# Substitutions in a minibinder against a Thermoproteaceae HEPN domain protein

Target, a HEPN domain protein from Thermoproteaceae: MSLEVAEEYLKRAEEYLKAARTLLGEGLYNAAAVSAEIAAQLSVKALLIKLGVEPPRTHAVRTLLGVVAKYLGGEAADFAAQYRRELIILEDARSLGQYGVPGVDRERAEIAVKTAEAVVDLVKRLWSR

Starting binder: SQSRRRRILLRAVALFLEFEANEDDDDEDERREAEAQRLFLRIMQGIANGDPSYEDDAEKFMRLLHQ

Co-folded model of the target and the binder:
């Protein structure tokens, strides 16, 4: 049961990531950033569900990665430290994309999408352990 | 047809951003939120793949917001 839910979350995360790439290519940077943050968030929640951990209610990707690190150790913590600036940009880009004036520019959208890709890749690497 | 594709894309994006900005505190909208997410993702996949079915999904998405 929980594994099936976890796999559905990861599948949905990958769908949001594909949407984010399409939106970025169309120049729709607000939506690209929102989709990218949702992809990253869902992917980390998927991993927590697979581990039998109820994900915290937070939307903050770094907080979710901190919980992963408590269970799977150093690679998640090292990732969060290495990509700290980019993860902050990703987290802020969701709010900026929803409410910001001005909204998300191209550079921030590109960072958000690439960072979300890196998060999903991390989750997939940790998934097989 | 690229003009129509672009119009549908822009409409889907506007609805998506509006829906995400107006997240309800109420759990009874959980099914509605899941349906909105599914429709958005199907529209995006259809646009990326050139599948004309996204037009039907765009109409369903519009109706969801009127509930």
């Amino acid at each position: 049961m929980s594994l099936e839910v976890a796999e559905e979350y990861l599948k949905r995360a990958e769908e949001y990531l594909k949407a984010a790439r399409t939106l970025l290519g169309e120049g729709l940077y607000n939506a690209a950033a929102v989709s990218a943050e949702i992809a990253a968030q869902l992917s980390v929640k998927a991993l927590l569900i697979k581990l039998g951990v109820e994900p915290p209610r937070t939307h903050a990707v770094r907080t979710l990665l901190g919980v992963v690190a408590k269970y799977l150790g150093g690679e998640a913590a090292d990732f969060a430290a290495q990509y700290r600036r980019e993860l902050i940009i990703l987290e802020d880009a969701r709010s900026l994309g929803q409410y910001g004036v001005p909204g998300v520019d191209r550079e921030r959208a590109e960072i958000a999408v690439k960072t979300a890709e890196a998060v999903v890749d991390l989750v997939k690497r940790l998934w097989s352990r | 047809s690229q003009s129509r594709r672009r119009r549908i894309l822009l409409r889907a994006v506007a609805l998506f951003l509006e829906f995400e900005a107006n997240e309800d505190d109420d759990d009874e909208d959980e099914r509605r939120e899941a349906e909105a997410q599914r429709l958005f993702l199907r529209i995006m996949q259809g646009i990326a793949n050139g599948d004309p079915s996204y037009e039907d999904d765009a109409e369903k998405f519009m109706r969801l917001l009127h509930q």

Every structure and outcome here is a computational prediction, and none is a laboratory measurement.

## Helix 2 opposite target R12, E15 and Y16

The first candidate carries S3A+Q37E, and the bottom line is much poorer predicted binding. In the starting design, binder S3 in helix 1 has no lasting contact with the target, while Q37 in helix 2 only grazes target R12 and Y16. With both substitutions, the model cannot place the binder reliably. This candidate alone does not show which change is responsible, and the starting design remains the current lead.

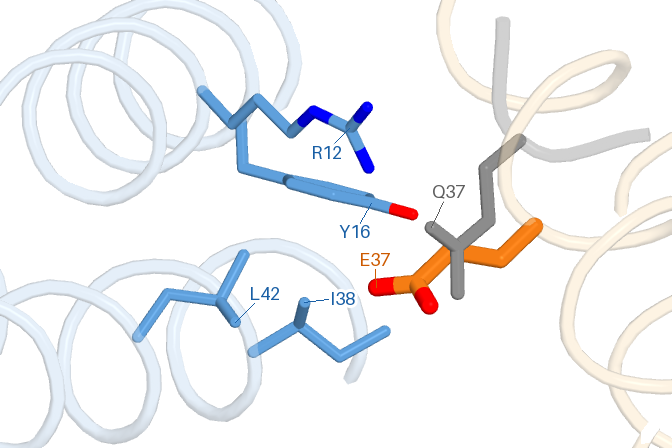
Q37E is shown with the old side chain in gray, the new one in orange, and target R12, Y16, I38 and L42 in blue. In every panel, a dashed line is a polar contact in that particular model; the text counts only contacts that most of the models share.

The next candidate carries Q37E alone, and modelled binding moves sharply downward from the current lead. Again no dependable binding mode emerges, so S3A is not needed for the loss. Glutamate is about the size of glutamine, and its negative charge might be expected to suit the nearby target R12. The light contacts of the original residue do not explain the result.

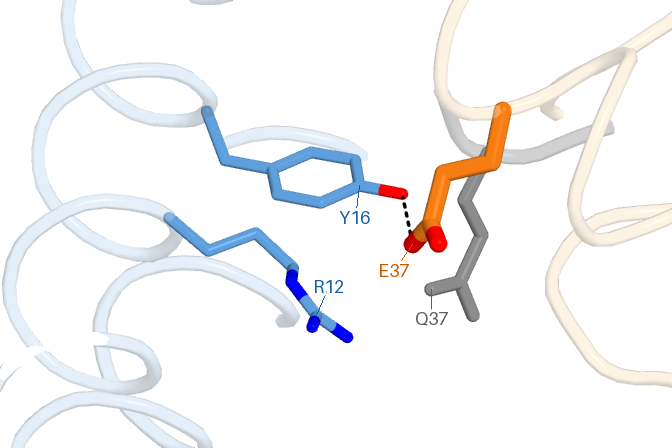
Q37E is shown beside target R12 and Y16.

For L41F, the predicted binding outlook is strongly negative. Binder L41, in helix 2, rests against target E15 and Y16, and with phenylalanine there the position of the binder becomes uncertain. Both side chains are hydrophobic, so shape may be the issue: a broad, rigid ring may not settle where leucine does while the surrounding residues stay as they are.

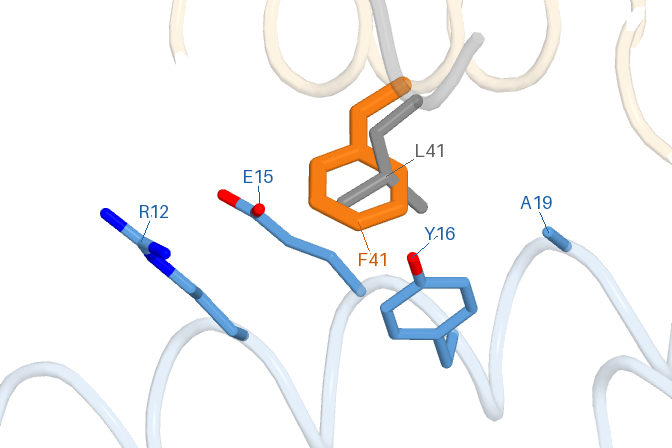
L41F is shown with target R12, E15, Y16 and A19.

In terms of predicted binding, A21E+L41F makes the binder far inferior to the current lead. Binder A21, at the end of helix 1, lies against target Y99 and forms a backbone hydrogen bond with it. The candidate has no well-defined placement on the target. A long, charged side chain could disturb the close approach to Y99, but L41F already has this outcome alone, so the effect of A21E is unknown.

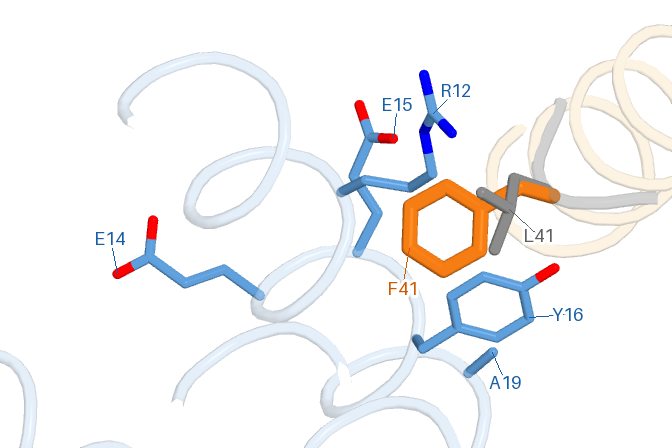
L41F is shown near target R12, E14, E15, Y16 and A19, with the variant overlaid on the earlier design's pose.

## Along helix 1

The bottom line on A14M is poorer predicted binding. Neither alanine nor methionine at binder position 14 keeps in contact with the target, so the contacts offer no explanation. The longer side chain may alter how helix 1 sits within the binder.

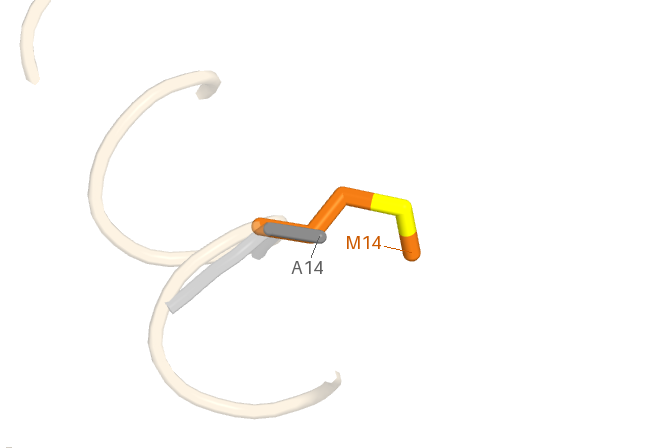
A14M is shown, with no target residue close enough to be drawn.

Per the model, binding after L9Q+E20D falls far below that of the current lead. Binder L9 lies against target E26 and L28. Binder E20 touches target I38, forms a salt bridge with R94 and makes a backbone hydrogen bond with Q98. After the substitutions, the model finds no reliable arrangement of the two chains. Glutamine puts a polar group at a largely hydrophobic contact, and aspartate keeps the charge but shortens its reach. Either could account for the loss.

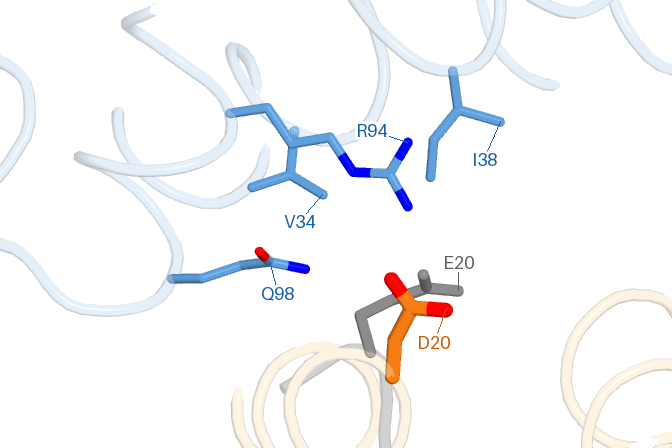
E20D is shown near target V34, I38, R94 and Q98, with the variant overlaid on the earlier design's pose.

For R6V+L9H, the computed binding outlook is strongly negative. Binder R6 holds target E26 through both a salt bridge and a hydrogen bond to its backbone, next to the contacts of L9 with E26 and L28. The substituted binder cannot be placed with confidence. Valine's side chain can make neither of arginine's polar interactions, and histidine is more polar and less pliable than leucine. Both changes plausibly weaken the same patch, although their effects cannot be separated.

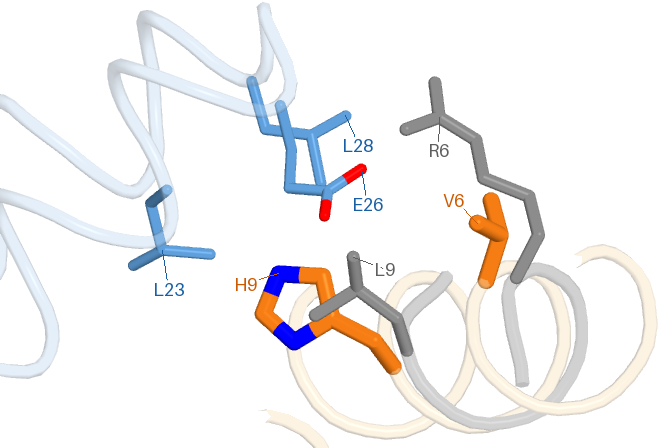
R6V+L9H is shown near target L23, E26 and L28, with the variant overlaid on the earlier design's pose.

## Helices 1 and 2 around target Y16

In terms of predicted binding, L15E+Q37E makes the binder superior to the current lead. Binder position 15, in helix 1, has no lasting target contact as either leucine or glutamate. At position 37, the glancing contact of glutamine gives way to a glutamate that nestles against target R12 and Y16, forming a salt bridge with the arginine and a hydrogen bond with the tyrosine. Elsewhere, binder F16 loses contact with target V34, and binder F40 with target Y16.

A carboxylate suits this pair of a positive charge and a hydrogen-bond donor. Yet Q37E alone fares very poorly, so its benefit appears to depend on L15E, for reasons the contacts do not reveal. L15E is not tested alone. Both substitutions are carried forward in the new current lead.

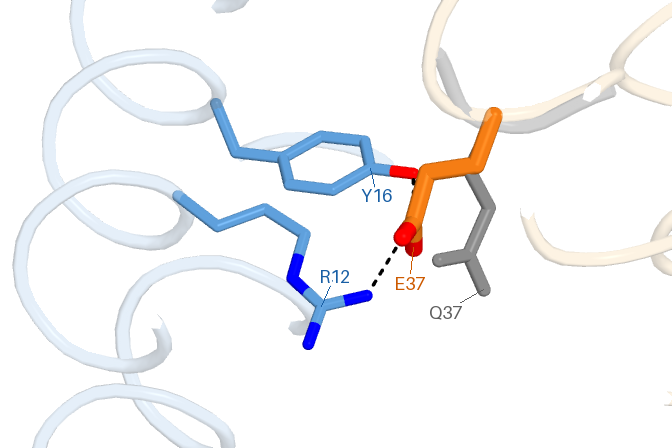
Q37E is shown with target R12 and Y16.

The bottom line on F16H+S53A is much poorer predicted binding. Binder F16, in helix 1, lies against target Y16 and I38, whereas histidine only brushes Y16. Binder position 53, in helix 3, stays out of steady contact before and after. The smaller, more polar ring probably covers the hydrophobic patch less well, though a contribution from S53A cannot be excluded.

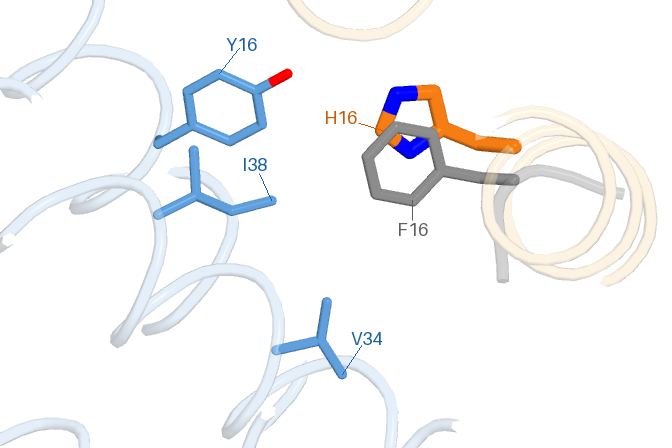
F16H is shown with target Y16, V34 and I38.

Modelled binding after V13L+E37F moves sharply downward from the current lead. Binder V13, in helix 1, sits against target A31, and E37 supplies the polar links to target R12 and Y16. The candidate has no dependable binding mode. Phenylalanine can form neither the salt bridge nor the hydrogen bond, and leucine may crowd the spot beside A31. The share due to each is unresolved.

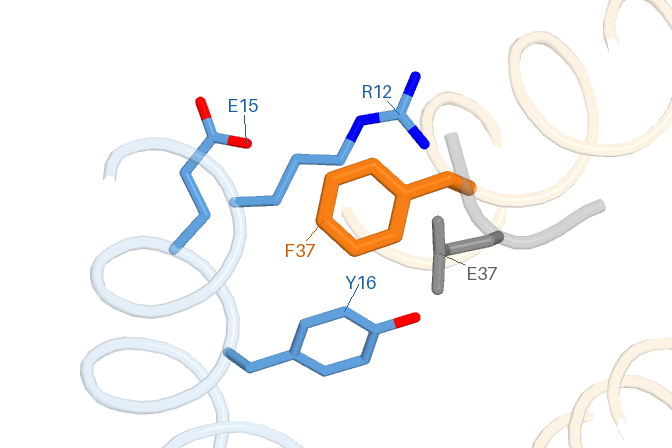
E37F is shown with target R12, E15 and Y16.

## The interface near target R94, V34 and T22

For E20Q, the predicted binding outlook is positive. In the current lead, binder E20 forms a salt bridge with target R94. Glutamine replaces this with a hydrogen bond to R94 and restores the backbone hydrogen bond with Q98 seen in the starting design. The neutral amide keeps the reach of glutamate and may be easier to accommodate near the hydrophobic target residues V34 and I38. A salt bridge is therefore not always favored over a hydrogen bond. E20Q joins L15E+Q37E in the current lead.

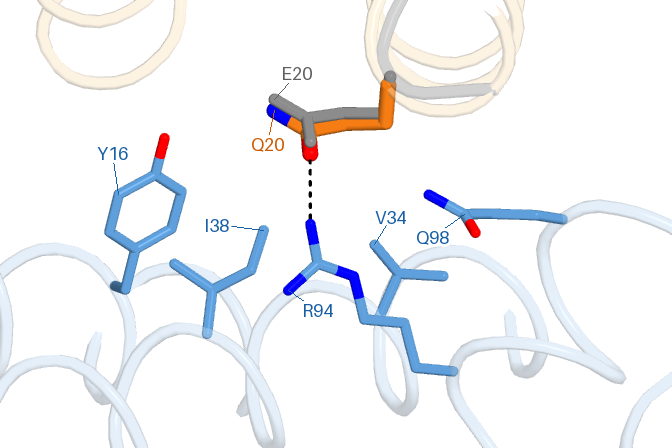
E20Q is shown with target Y16, V34, I38, R94 and Q98.

In terms of predicted binding, L17F makes the binder inferior to the current lead. Phenylalanine at this helix 1 position touches target A31 and V34 just as leucine does, but its neighbors suffer. Binder V13 loses target A31, binder F16 loses target Y16, and binder Q20 loses its hydrogen bond to target R94. The larger ring may keep its own contacts by nudging the helix out of position.

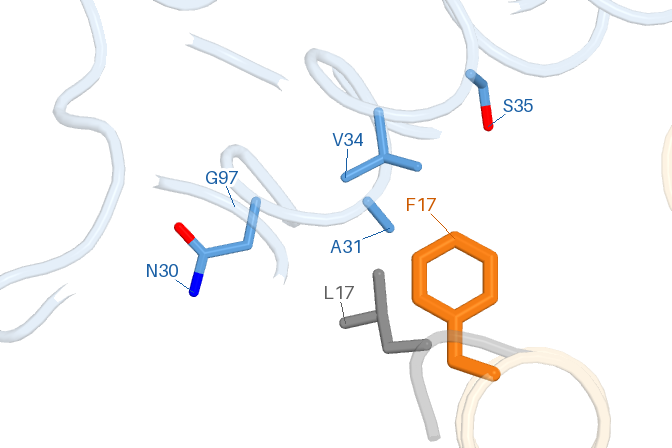
L17F is shown with target N30, A31, V34, S35 and G97.

The bottom line on I47V is poorer predicted binding. Binder I47, in helix 2, has no lasting target contact, and valine makes only a faint one with target T22. That does not explain the decline. Removing a methyl group may loosen the binder's own packing.

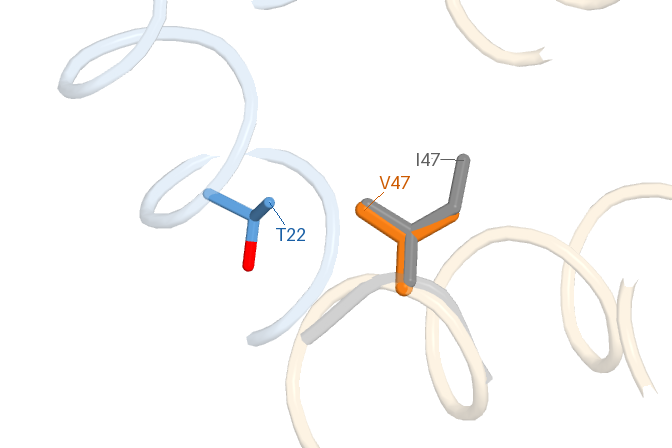
I47V is shown beside target T22.

## Binder position 41 and helix 3

The next candidate repeats A21E+L41F, now on the current lead, and modelled binding moves sharply downward. The substitutions replace binder A21 at target Y99 and binder L41 at target E15 and Y16, and the model again cannot settle on a placement. The three substitutions carried forward do not make this pair tolerable.

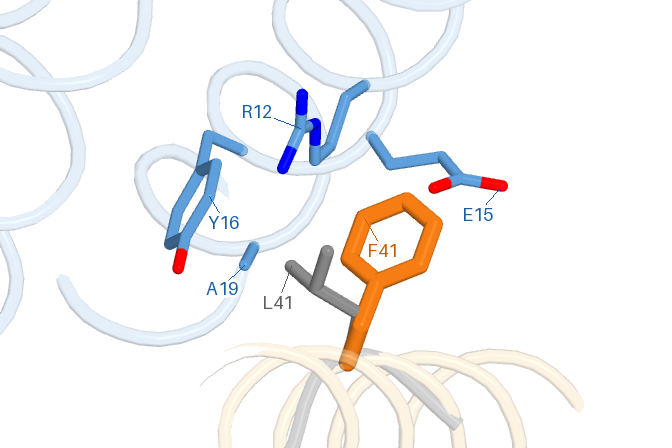
L41F is shown near target R12, E15, Y16 and A19, with the variant overlaid on the earlier design's pose.

For L17F+L41F, the predicted binding outlook is neutral. Binder F41 keeps the contacts of leucine with target E15 and Y16, while binder F17 retains target V34 but not A31. Binder Q20 gains a hydrogen bond to target Y16 and loses the one to R94. Binder V13 also loses target A31, and binder A21 loses its backbone hydrogen bond with target Y99.

Phenylalanine can thus fit at position 41 in some settings. Since L17F alone is unfavorable, the two rings may compensate for each other through a shift in how the binder sits. The pair brings no net gain and is not carried forward.

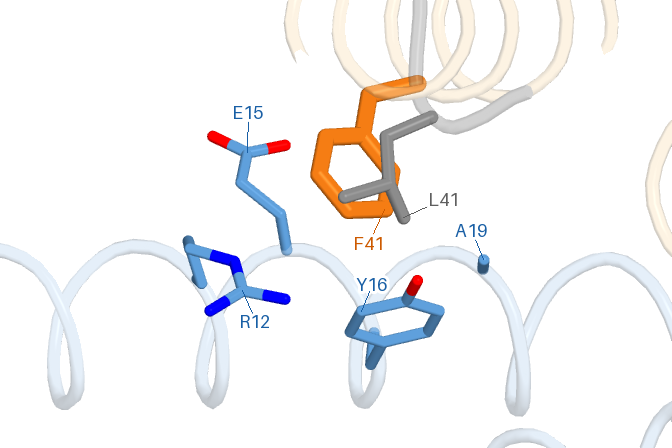
L41F is shown with target R12, E15, Y16 and A19.

In terms of predicted binding, A14M+L41F makes the binder far inferior to the current lead. Binder A14 has no steady target contact, L41 lies against target E15 and Y16, and replacing both leaves the binding mode uncertain. Each substitution is also unfavorable alone in the starting design. Unlike F17, M14 does not appear to help accommodate the ring at position 41.

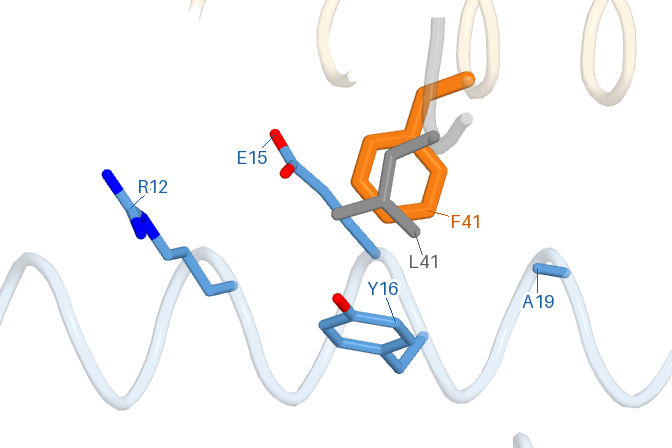
L41F, here paired with A14M, is shown with target R12, E15, Y16 and A19.

The bottom line on L64V is essentially unaffected predicted binding. Binder position 64, in helix 3, has no lasting target contact with either side chain, and the exchange of one hydrophobic residue for a smaller one seems tolerated. The current lead is retained.

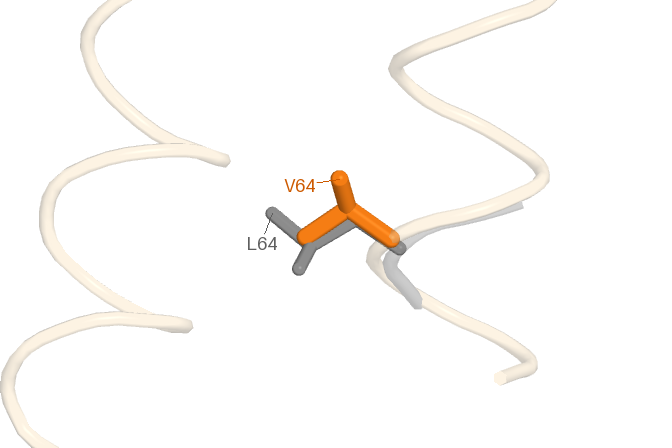
L64V is shown, with no target residue near enough to be drawn.

## The complete interface

The best design overall carries L15E+E20Q+Q37E. Its predicted binding is far better than that of the starting design, and its interface is modelled with confidence.

Final binder: SQSRRRRILLRAVAEFLEFQANEDDDDEDERREAEAERLFLRIMQGIANGDPSYEDDAEKFMRLLHQ

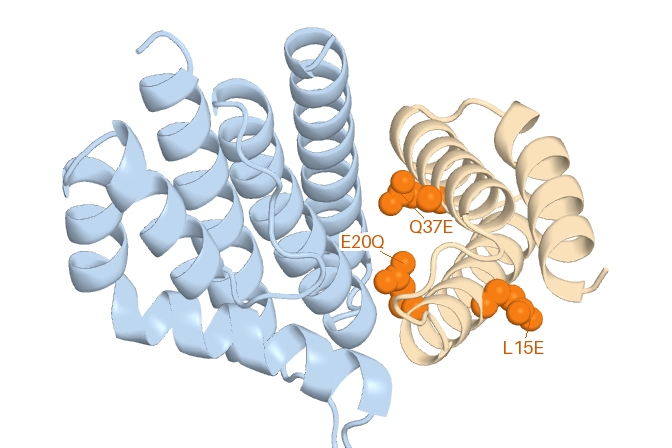
The final complex is shown with the target in pale blue, the binder in pale orange, and the side chains that differ from the start as orange spheres.

The predictions favor a hydrophobic face on helices 1 and 2. Binder L9 and L10 cover target L28, V13 and L17 meet A31, and L17 also reaches V34. Binder F16 and L41 lie against target Y16, M44 spans A19, T22 and L23, and the small A21 approaches Y99. L10 and M44 are never varied, so their role rests on contacts alone.

Around this face, the model favors matched polar groups. Binder R5 and R6 pair with target E26. A glutamate at binder position 37 engages target R12 and Y16, but is favored only in the company of L15E. At binder position 20, neutral glutamine is preferred to glutamate opposite target R94 and Q98. In the binder's acidic loop, also never varied, E23 forms a salt bridge with target R94, while D25 and D27 engage R57.

The predictions argue against phenylalanine at binder position 17 or 41 alone, and the two together only break even. On the weaker evidence of paired substitutions, they also discourage polar residues at 9 and 16, extra bulk at 13 and 21, a shorter side chain at 20, and loss of the charges at 6 and 37. Positions without steady target contact also need care, since A14M and I47V each lower predicted binding.